Tuning a minibinder against a DUF2314 protein

The starting design is a 68-residue helical minibinder that rests its second and third helices on the target, a DUF2314 domain-containing protein from Candidatus Magasanikbacteria. All the structures and binding outcomes here come from computer prediction, not from experiment.

Target sequence, possibly one domain of the protein: MSIPSFQNDHFELNDGEAIHQESPTTFYMPPIEARKNLKAGDLVKLIFRMKEKSSDEISVERMWVIVDRKEGEEYVGKLDNDPVGDVYLKAGDEVRFEPRHVIQIDKK

Starting binder sequence: VEEYRERVQRILSYNGVTRSNAAEIQALWEEAKAAYRANAGRMTDREARDFRDDLNDLSSLIRRVLAQ

A model of the two together, with the target as the first chain:
């Protein structure tokens, strides 16, 4: 399994670090050390870009993921909420991501 | 659709999901989602994003409460 991309998957993740670099005073990111040191059970927010089931439109949603484990420089987690859009992803689906994709870390 | 946005925001601001009301709040979430889908074309980009964010936050809160 790899980082999702539209080449191979029905969804992909936005690079939050790139967005932060473009808009540093309006787009907040957690510190890199926090994003690199997530543990199982931590709750993080990612930006999902998702193909819709019934149209050529792309749904963009900021959704929560519960971290299951870290594998090298990547995390594996599960989507924590159902998307609002008419898309294939659903709560409980596995998501692989990197520190650069994390736009928010929730407190327990 | 404005009524649903306000109700969702109120529940989030008060952390108002409990085990006893989770089924009722889940039903509200489903109604609010349907209202969003029916009205998204008449919302500004900012309004639509804020509502989606609130709906996603509420869904996650419901799931966490029910998992306790």
């Amino acid at each position: 399994m790899s980082i999702p991309s539209f080449q191979n998957d029905h969804f992909e993740l936005n690079d939050g670090e790139a967005i932060h670099q473009e808009s540093p005073t309006t787009f907040y990111m957690p510190p890199i050390e926090a994003r690199k040191n997530l543990k199982a059970g931590d709750l993080v927010k990612l930006i999902f870009r998702m193909k819709e089931k019934s149209s050529d439109e792309i749904s963009v949603e900021r959704m929560w993921v519960i971290v299951d484990r870290k594998e090298g420089e990547e995390y594996v987690g599960k989507l924590d909420n159902d998307p609002v859009g008419d898309v294939y992803l659903k709560a409980g689906d596995e998501v692989r991501f990197e520190p650069r994709h994390v736009i928010q870390i929730d407190k327990k | 659709v404005e009524e649903y946005r306000e109700r969702v925001q109120r529940i989030l601001s008060y952390n108002g999901v409990t085990r006893s009301n989770a089924a009722e709040i889940q039903a509200l979430w489903e109604e609010a989602k349907a209202a969003y889908r029916a009205n998204a074309g008449r919302m500004t980009d900012r309004e639509a994003r804020d509502f989606r964010d609130d709906l996603n936050d509420l869904s996650s809160l419901i799931r966490r409460v029910l998992a306790q």

The binder's second helix meets a target loop running from Asp80 to Asp86, with Lys33 and Tyr36 against the loop's Val84. The third helix follows the same loop and crosses neighbouring strands that carry the target's Leu43, Lys45 and Trp64. Each mutant is built on the best design so far, the current lead, and compared with it.

What does N56K do? The binder's Asn56 sits mid-interface, hydrogen bonding to the target's Glu61, Asn81 and the backbone of Arg62 while resting against Met63. The modelled interaction gets weaker, and the mutant has no reliable placement on the target. A short amide can both donate and accept hydrogen bonds, which a long lysine probably cannot imitate here.

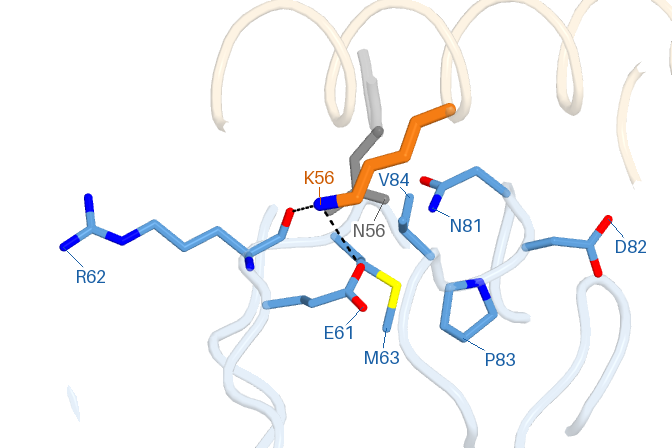
N56K near the target's Glu61, Arg62, Met63 and Asn81, with the old side chain gray, the new one orange and target residues blue. Only one of the repeated predictions is pictured each time, with dashes for its possible hydrogen bonds; the text goes by what most predictions agree on, which may be fewer bonds.

How about R52W, a turn earlier on the third helix? Arg52 donates a hydrogen bond to the backbone of the target's Val60. Tryptophan weakens the modelled interaction, again leaving the binding arrangement uncertain. A rigid ring may be unable to reach the backbone as a flexible arginine does.

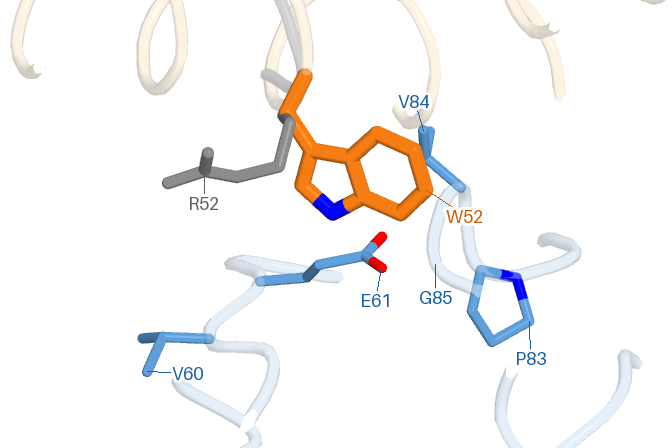
R52W laid onto the earlier design's pose, near the target's Val60, Glu61 and Val84.

What happens with S60H? The binder's Ser60 touches the target's Trp64 and hydrogen bonds to Asp80. The modelled interaction gets much stronger, and this mutant becomes the current lead. His60 lies against the target's Leu43, Trp64 and Asp80, bonding to both the side chain and backbone of the aspartate. The ring seems to fill space that serine left empty while keeping a polar link to the loop.

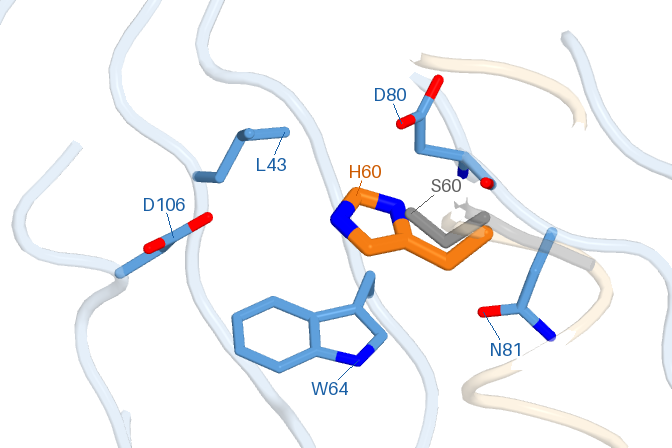
S60H among the target's Leu43, Trp64 and Asp80.

What comes of pairing L55R/R63F? In the current lead, Leu55 rests on the target's Val84, and Arg63 touches Ala91 and forms a salt bridge with Asp80. The pair makes the modelled interaction far weaker, with no dependable pose to inspect. One replacement puts charge beside a hydrophobic residue and the other takes it away from an acidic one, so either could be responsible.

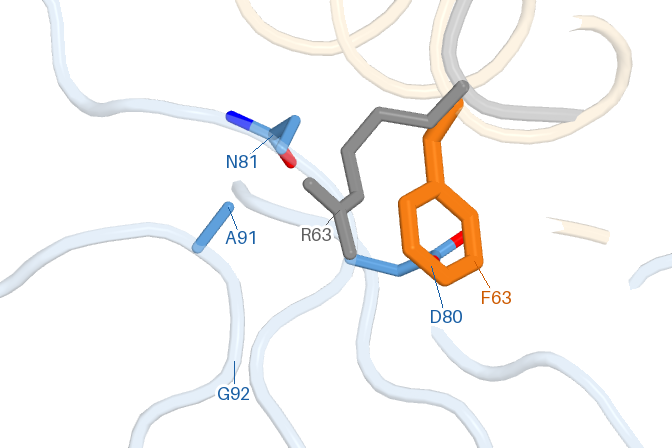
The R63F replacement laid onto the earlier design's pose, near the target's Asp80, Asn81 and Ala91.

How does D57P/H60R fare? The binder's Asp57 makes a salt bridge with the target's Lys45 and a hydrogen bond to Trp64, while His60 spans Leu43, Trp64 and Asp80. Here the modelled interaction weakens sharply, and the prediction cannot place the binder with confidence. Proline tends to disrupt helices and arginine may fit poorly, but this mutant cannot separate the two effects.

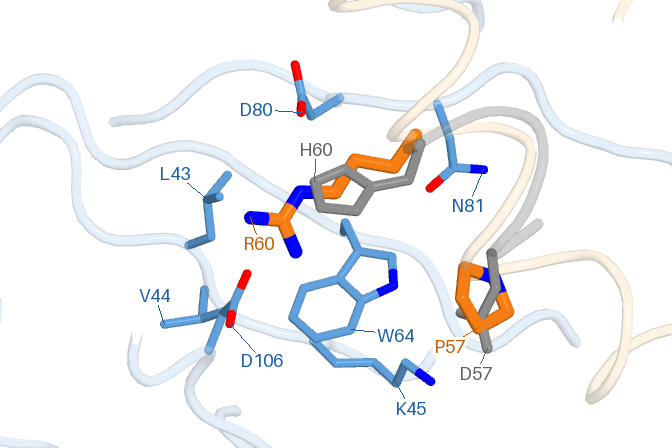
D57P/H60R laid onto the earlier design's pose, near the target's Leu43, Lys45, Trp64 and Asp80.

What about R64L? The binder's Arg64 lies on the target's Leu43 and pairs its charge with Asp80. The result is a weaker modelled interaction. Leu64 only grazes Leu43 and Asp106, and the binder's His60 trades its hydrogen bond to the Asp80 side chain for one to Asp106. Arginine's reach and charge appear to suit this spot better than a purely hydrophobic group.

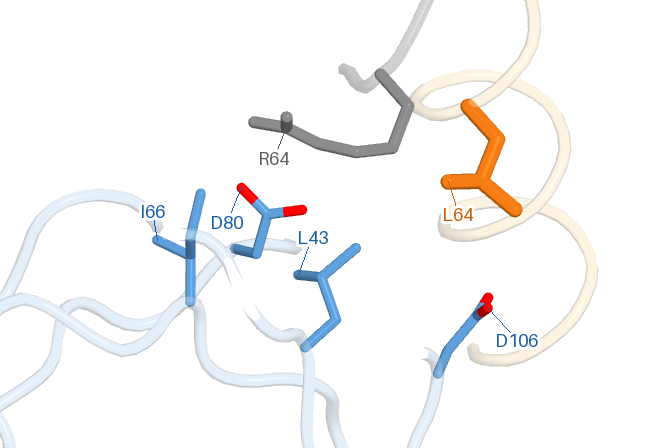
R64L beside the target's Leu43, Asp80 and Asp106.

What does H60A change? It replaces the ring that contacts the target's Leu43, Trp64 and Asp80 with a methyl group. The modelled interaction becomes much weaker. Ala60 reaches only Trp64, which supports the idea that this position needs enough bulk to cover the surrounding patch.

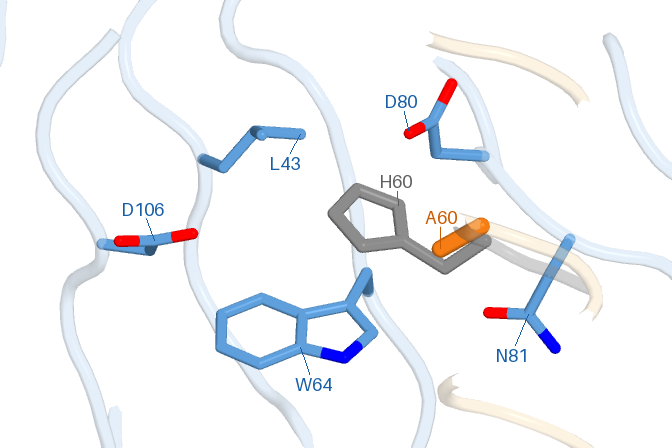
H60A with the target's Leu43, Trp64 and Asp80.

And R64A? This is another replacement for the arginine that meets the target's Leu43 and Asp80. With alanine, the modelled interaction gets weaker. Ala64 makes no lasting contact with the target. Both leucine and alanine give up the salt bridge and most or all of the packing, a plausible shared cause.

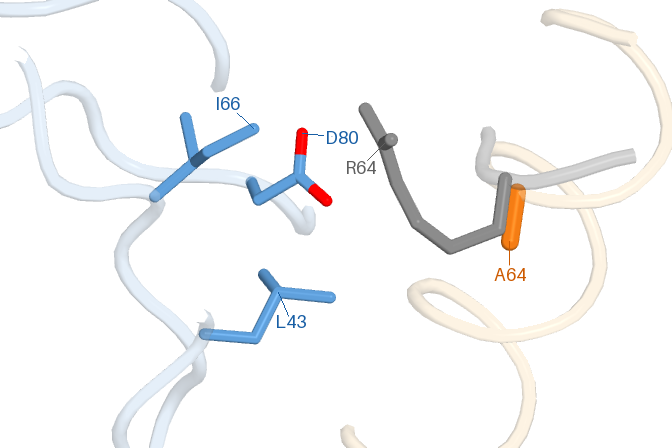
R64A near the target's Leu43, Ile66 and Asp80.

What does D57P do alone? Asp57 is the binder's link to the target's Lys45 and Trp64, and this time His60 stays in place. The modelled interaction is far weaker, with no trustworthy pose. Proline is therefore enough to account for the earlier double mutant's result, leaving H60R unjudged. It removes the charge and probably distorts the helix as well.

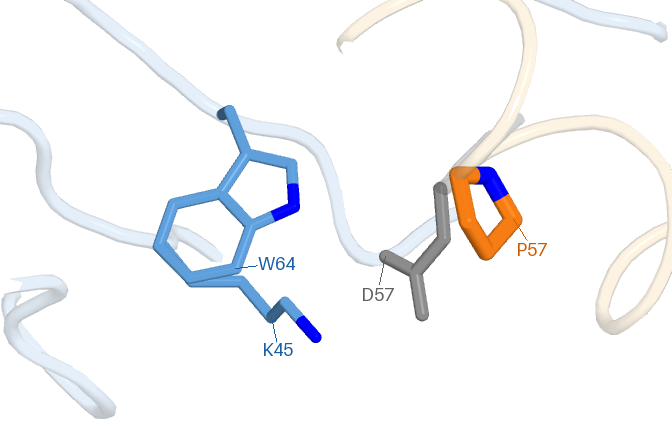
D57P near the target's Lys45 and Trp64.

How does the second helix respond to K33F? Lys33 packs against the target's Val84. Phenylalanine leaves the modelled interaction weaker. The ring still touches Val84, but the binder's Arg37 loses its hydrogen bonds to the backbone of Val84 and Gly85, and Trp29 comes away from Asp82. The binder's Asp53 gains contacts with the target's Arg62, suggesting that the ring shifts the binder at the expense of its hold on the loop.

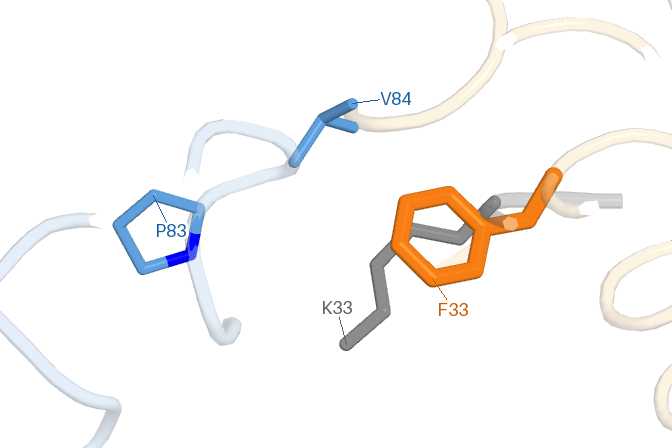
K33F beside the target's Pro83 and Val84.

Where does H60L land? His60 offers both packing against the target's Leu43 and Trp64 and hydrogen bonds to Asp80. The modelled interaction is essentially unchanged, so the current lead keeps histidine. Leu60 touches the same target residues without any hydrogen bonding. Set beside serine and alanine, this suggests that filling the space matters more than the polar bonds.

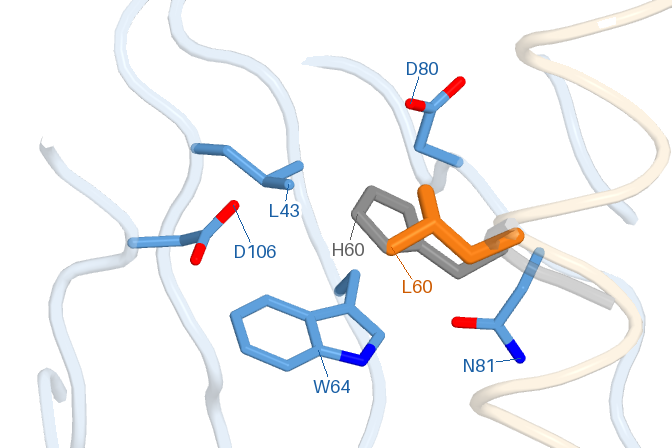
H60L among the target's Leu43, Trp64 and Asp80.

What is the effect of R42E? Arg42, on the binder's second helix, has no persistent contact with the target. Reversing its charge strengthens the modelled interaction, and Glu42 is carried into the new lead. The glutamate stays off the target too, so contacts do not explain the gain.

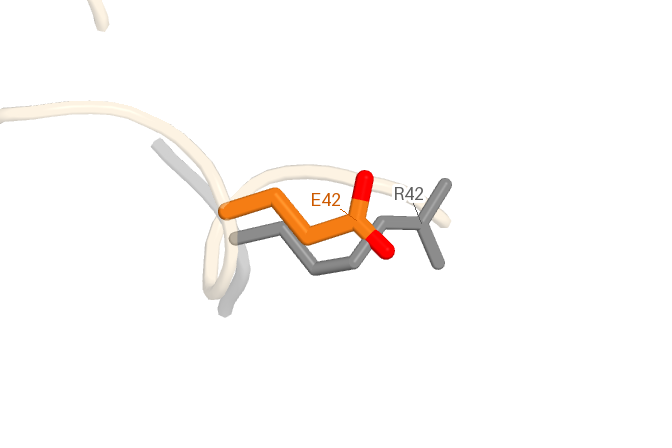
R42E, with no target residue close enough to be drawn.

How does K33Y compare? The current lead still has Lys33 resting on the target's Val84. The modelled interaction gets much weaker. Tyr33 keeps that contact, but as with phenylalanine, Arg37 lets go of the target's loop backbone and Trp29 leaves Asp82. New contacts with the target's Glu61 and Arg62 apparently do not compensate. The repeated pattern suggests that an aromatic ring here unsettles the second helix's fit.

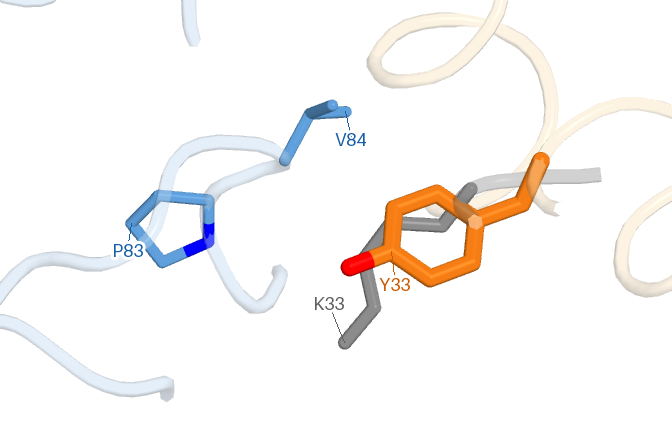
K33Y beside the target's Pro83 and Val84.

What follows from D57T? Asp57 pairs with the target's Lys45 and hydrogen bonds to Trp64. Threonine gives a weaker modelled interaction. It merely brushes Trp64, the salt bridge is gone, and the binder's Arg49 sits near the target's like-charged Arg62. Since threonine is gentler on a helix than proline, aspartate's own contacts probably matter.

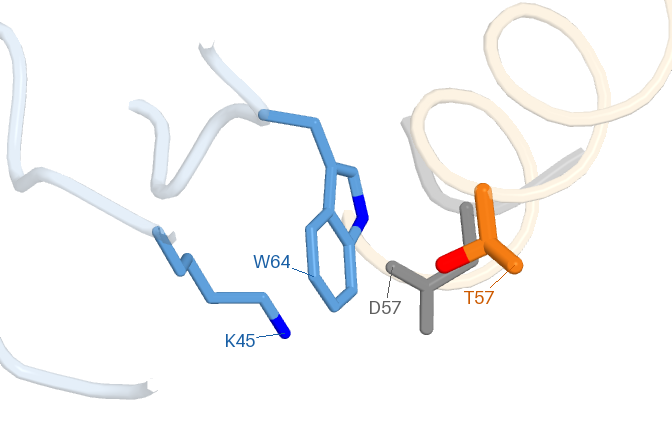
D57T near the target's Lys45 and Trp64.

What about combining K33R/H60T? Lys33 lies on the target's Val84, and His60 covers Leu43, Trp64 and Asp80. Together, the replacements weaken the modelled interaction. Arg33 keeps Val84 and adds a hydrogen bond to the backbone of Pro83. Thr60 touches Leu43 and Trp64 and bonds to Asn81 and the Asp80 backbone, but no longer packs against Asp80. Its smaller size may be the cost, though neither replacement is tested alone.

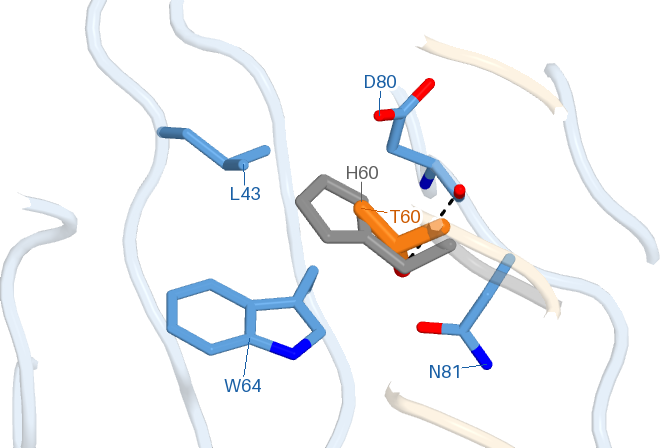
The H60T replacement among the target's Leu43, Trp64, Asp80 and Asn81.

Does A23R make a difference? The binder's Ala23 sits early in the second helix, without steady contact with the target. The modelled interaction holds about level, and the replacement is not kept. Arg23 finds no regular partner on the target either.

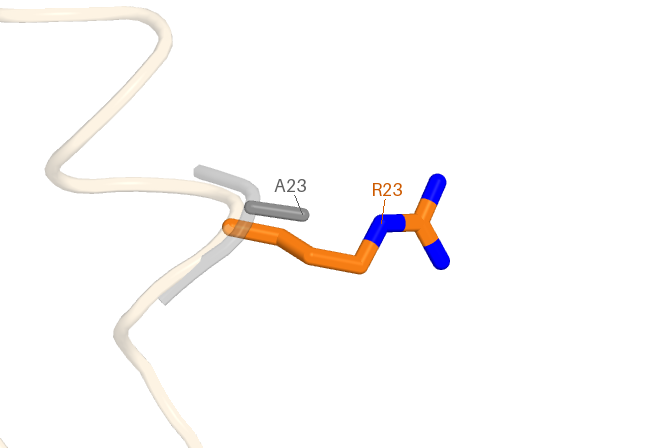
A23R, with no target residue near enough to be drawn.

What does K33R/S59D bring? Lys33 contacts the target's Val84, while Ser59 rests on Asn81 and hydrogen bonds to the backbone of Asp82. The modelled interaction gets stronger, and both replacements join the current lead. Arg33 again bonds to the Pro83 backbone, and Asp59 bonds to Asn81 while retaining the link to Asp82. Nearby, the binder's Asn56 now bonds to Asn81 through its backbone instead of its side chain, His60 loses its bond to the Asp80 backbone, and Arg63 moves its salt bridge from Asp80 to Asp82. A better fit to the loop may explain the gain, but the credit belongs to the pair.

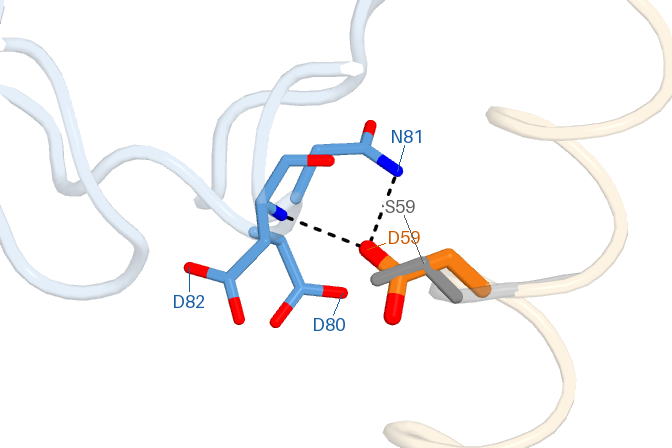
The S59D replacement beside the target's Asp80, Asn81 and Asp82.

The best design overall carries K33R/R42E/S59D/H60. Its interface is confidently predicted, and its modelled interaction is much stronger than that of the starting design.

Final binder sequence: VEEYRERVQRILSYNGVTRSNAAEIQALWEEARAAYRANAGEMTDREARDFRDDLNDLDHLIRRVLAQ

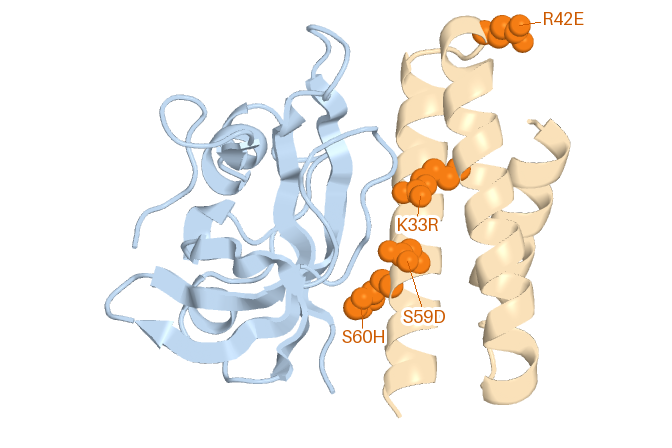
The whole final complex, with the target pale blue, the binder pale orange and side chains that differ from the start as orange spheres.

So what does this target want from a binder? The predictions favor a third helix with a space-filling residue at position 60, histidine or leucine, over the target's Leu43, Trp64 and Asp80. Around it they favor well-matched polar side chains: Asn56 for the target's Glu61, Arg62 and Asn81, Asp57 for Lys45 and Trp64, Arg64 for Asp80 and Leu43, and Arg52 for the Val60 backbone. The binder's Leu55 and Arg63 are worth retaining, though they are only tested together.

Along the target's loop, the predictions favor a long, flexible lysine or arginine at binder position 33, with Trp29, Tyr36 and Arg37 left in contact. Arg33 does well when paired with Asp59, and Glu42 helps for reasons the interface does not reveal. They disfavor aromatic rings at 33, tryptophan at 52, lysine at 56, small residues at 60, loss of the charge at 57 or 64, and especially proline at 57.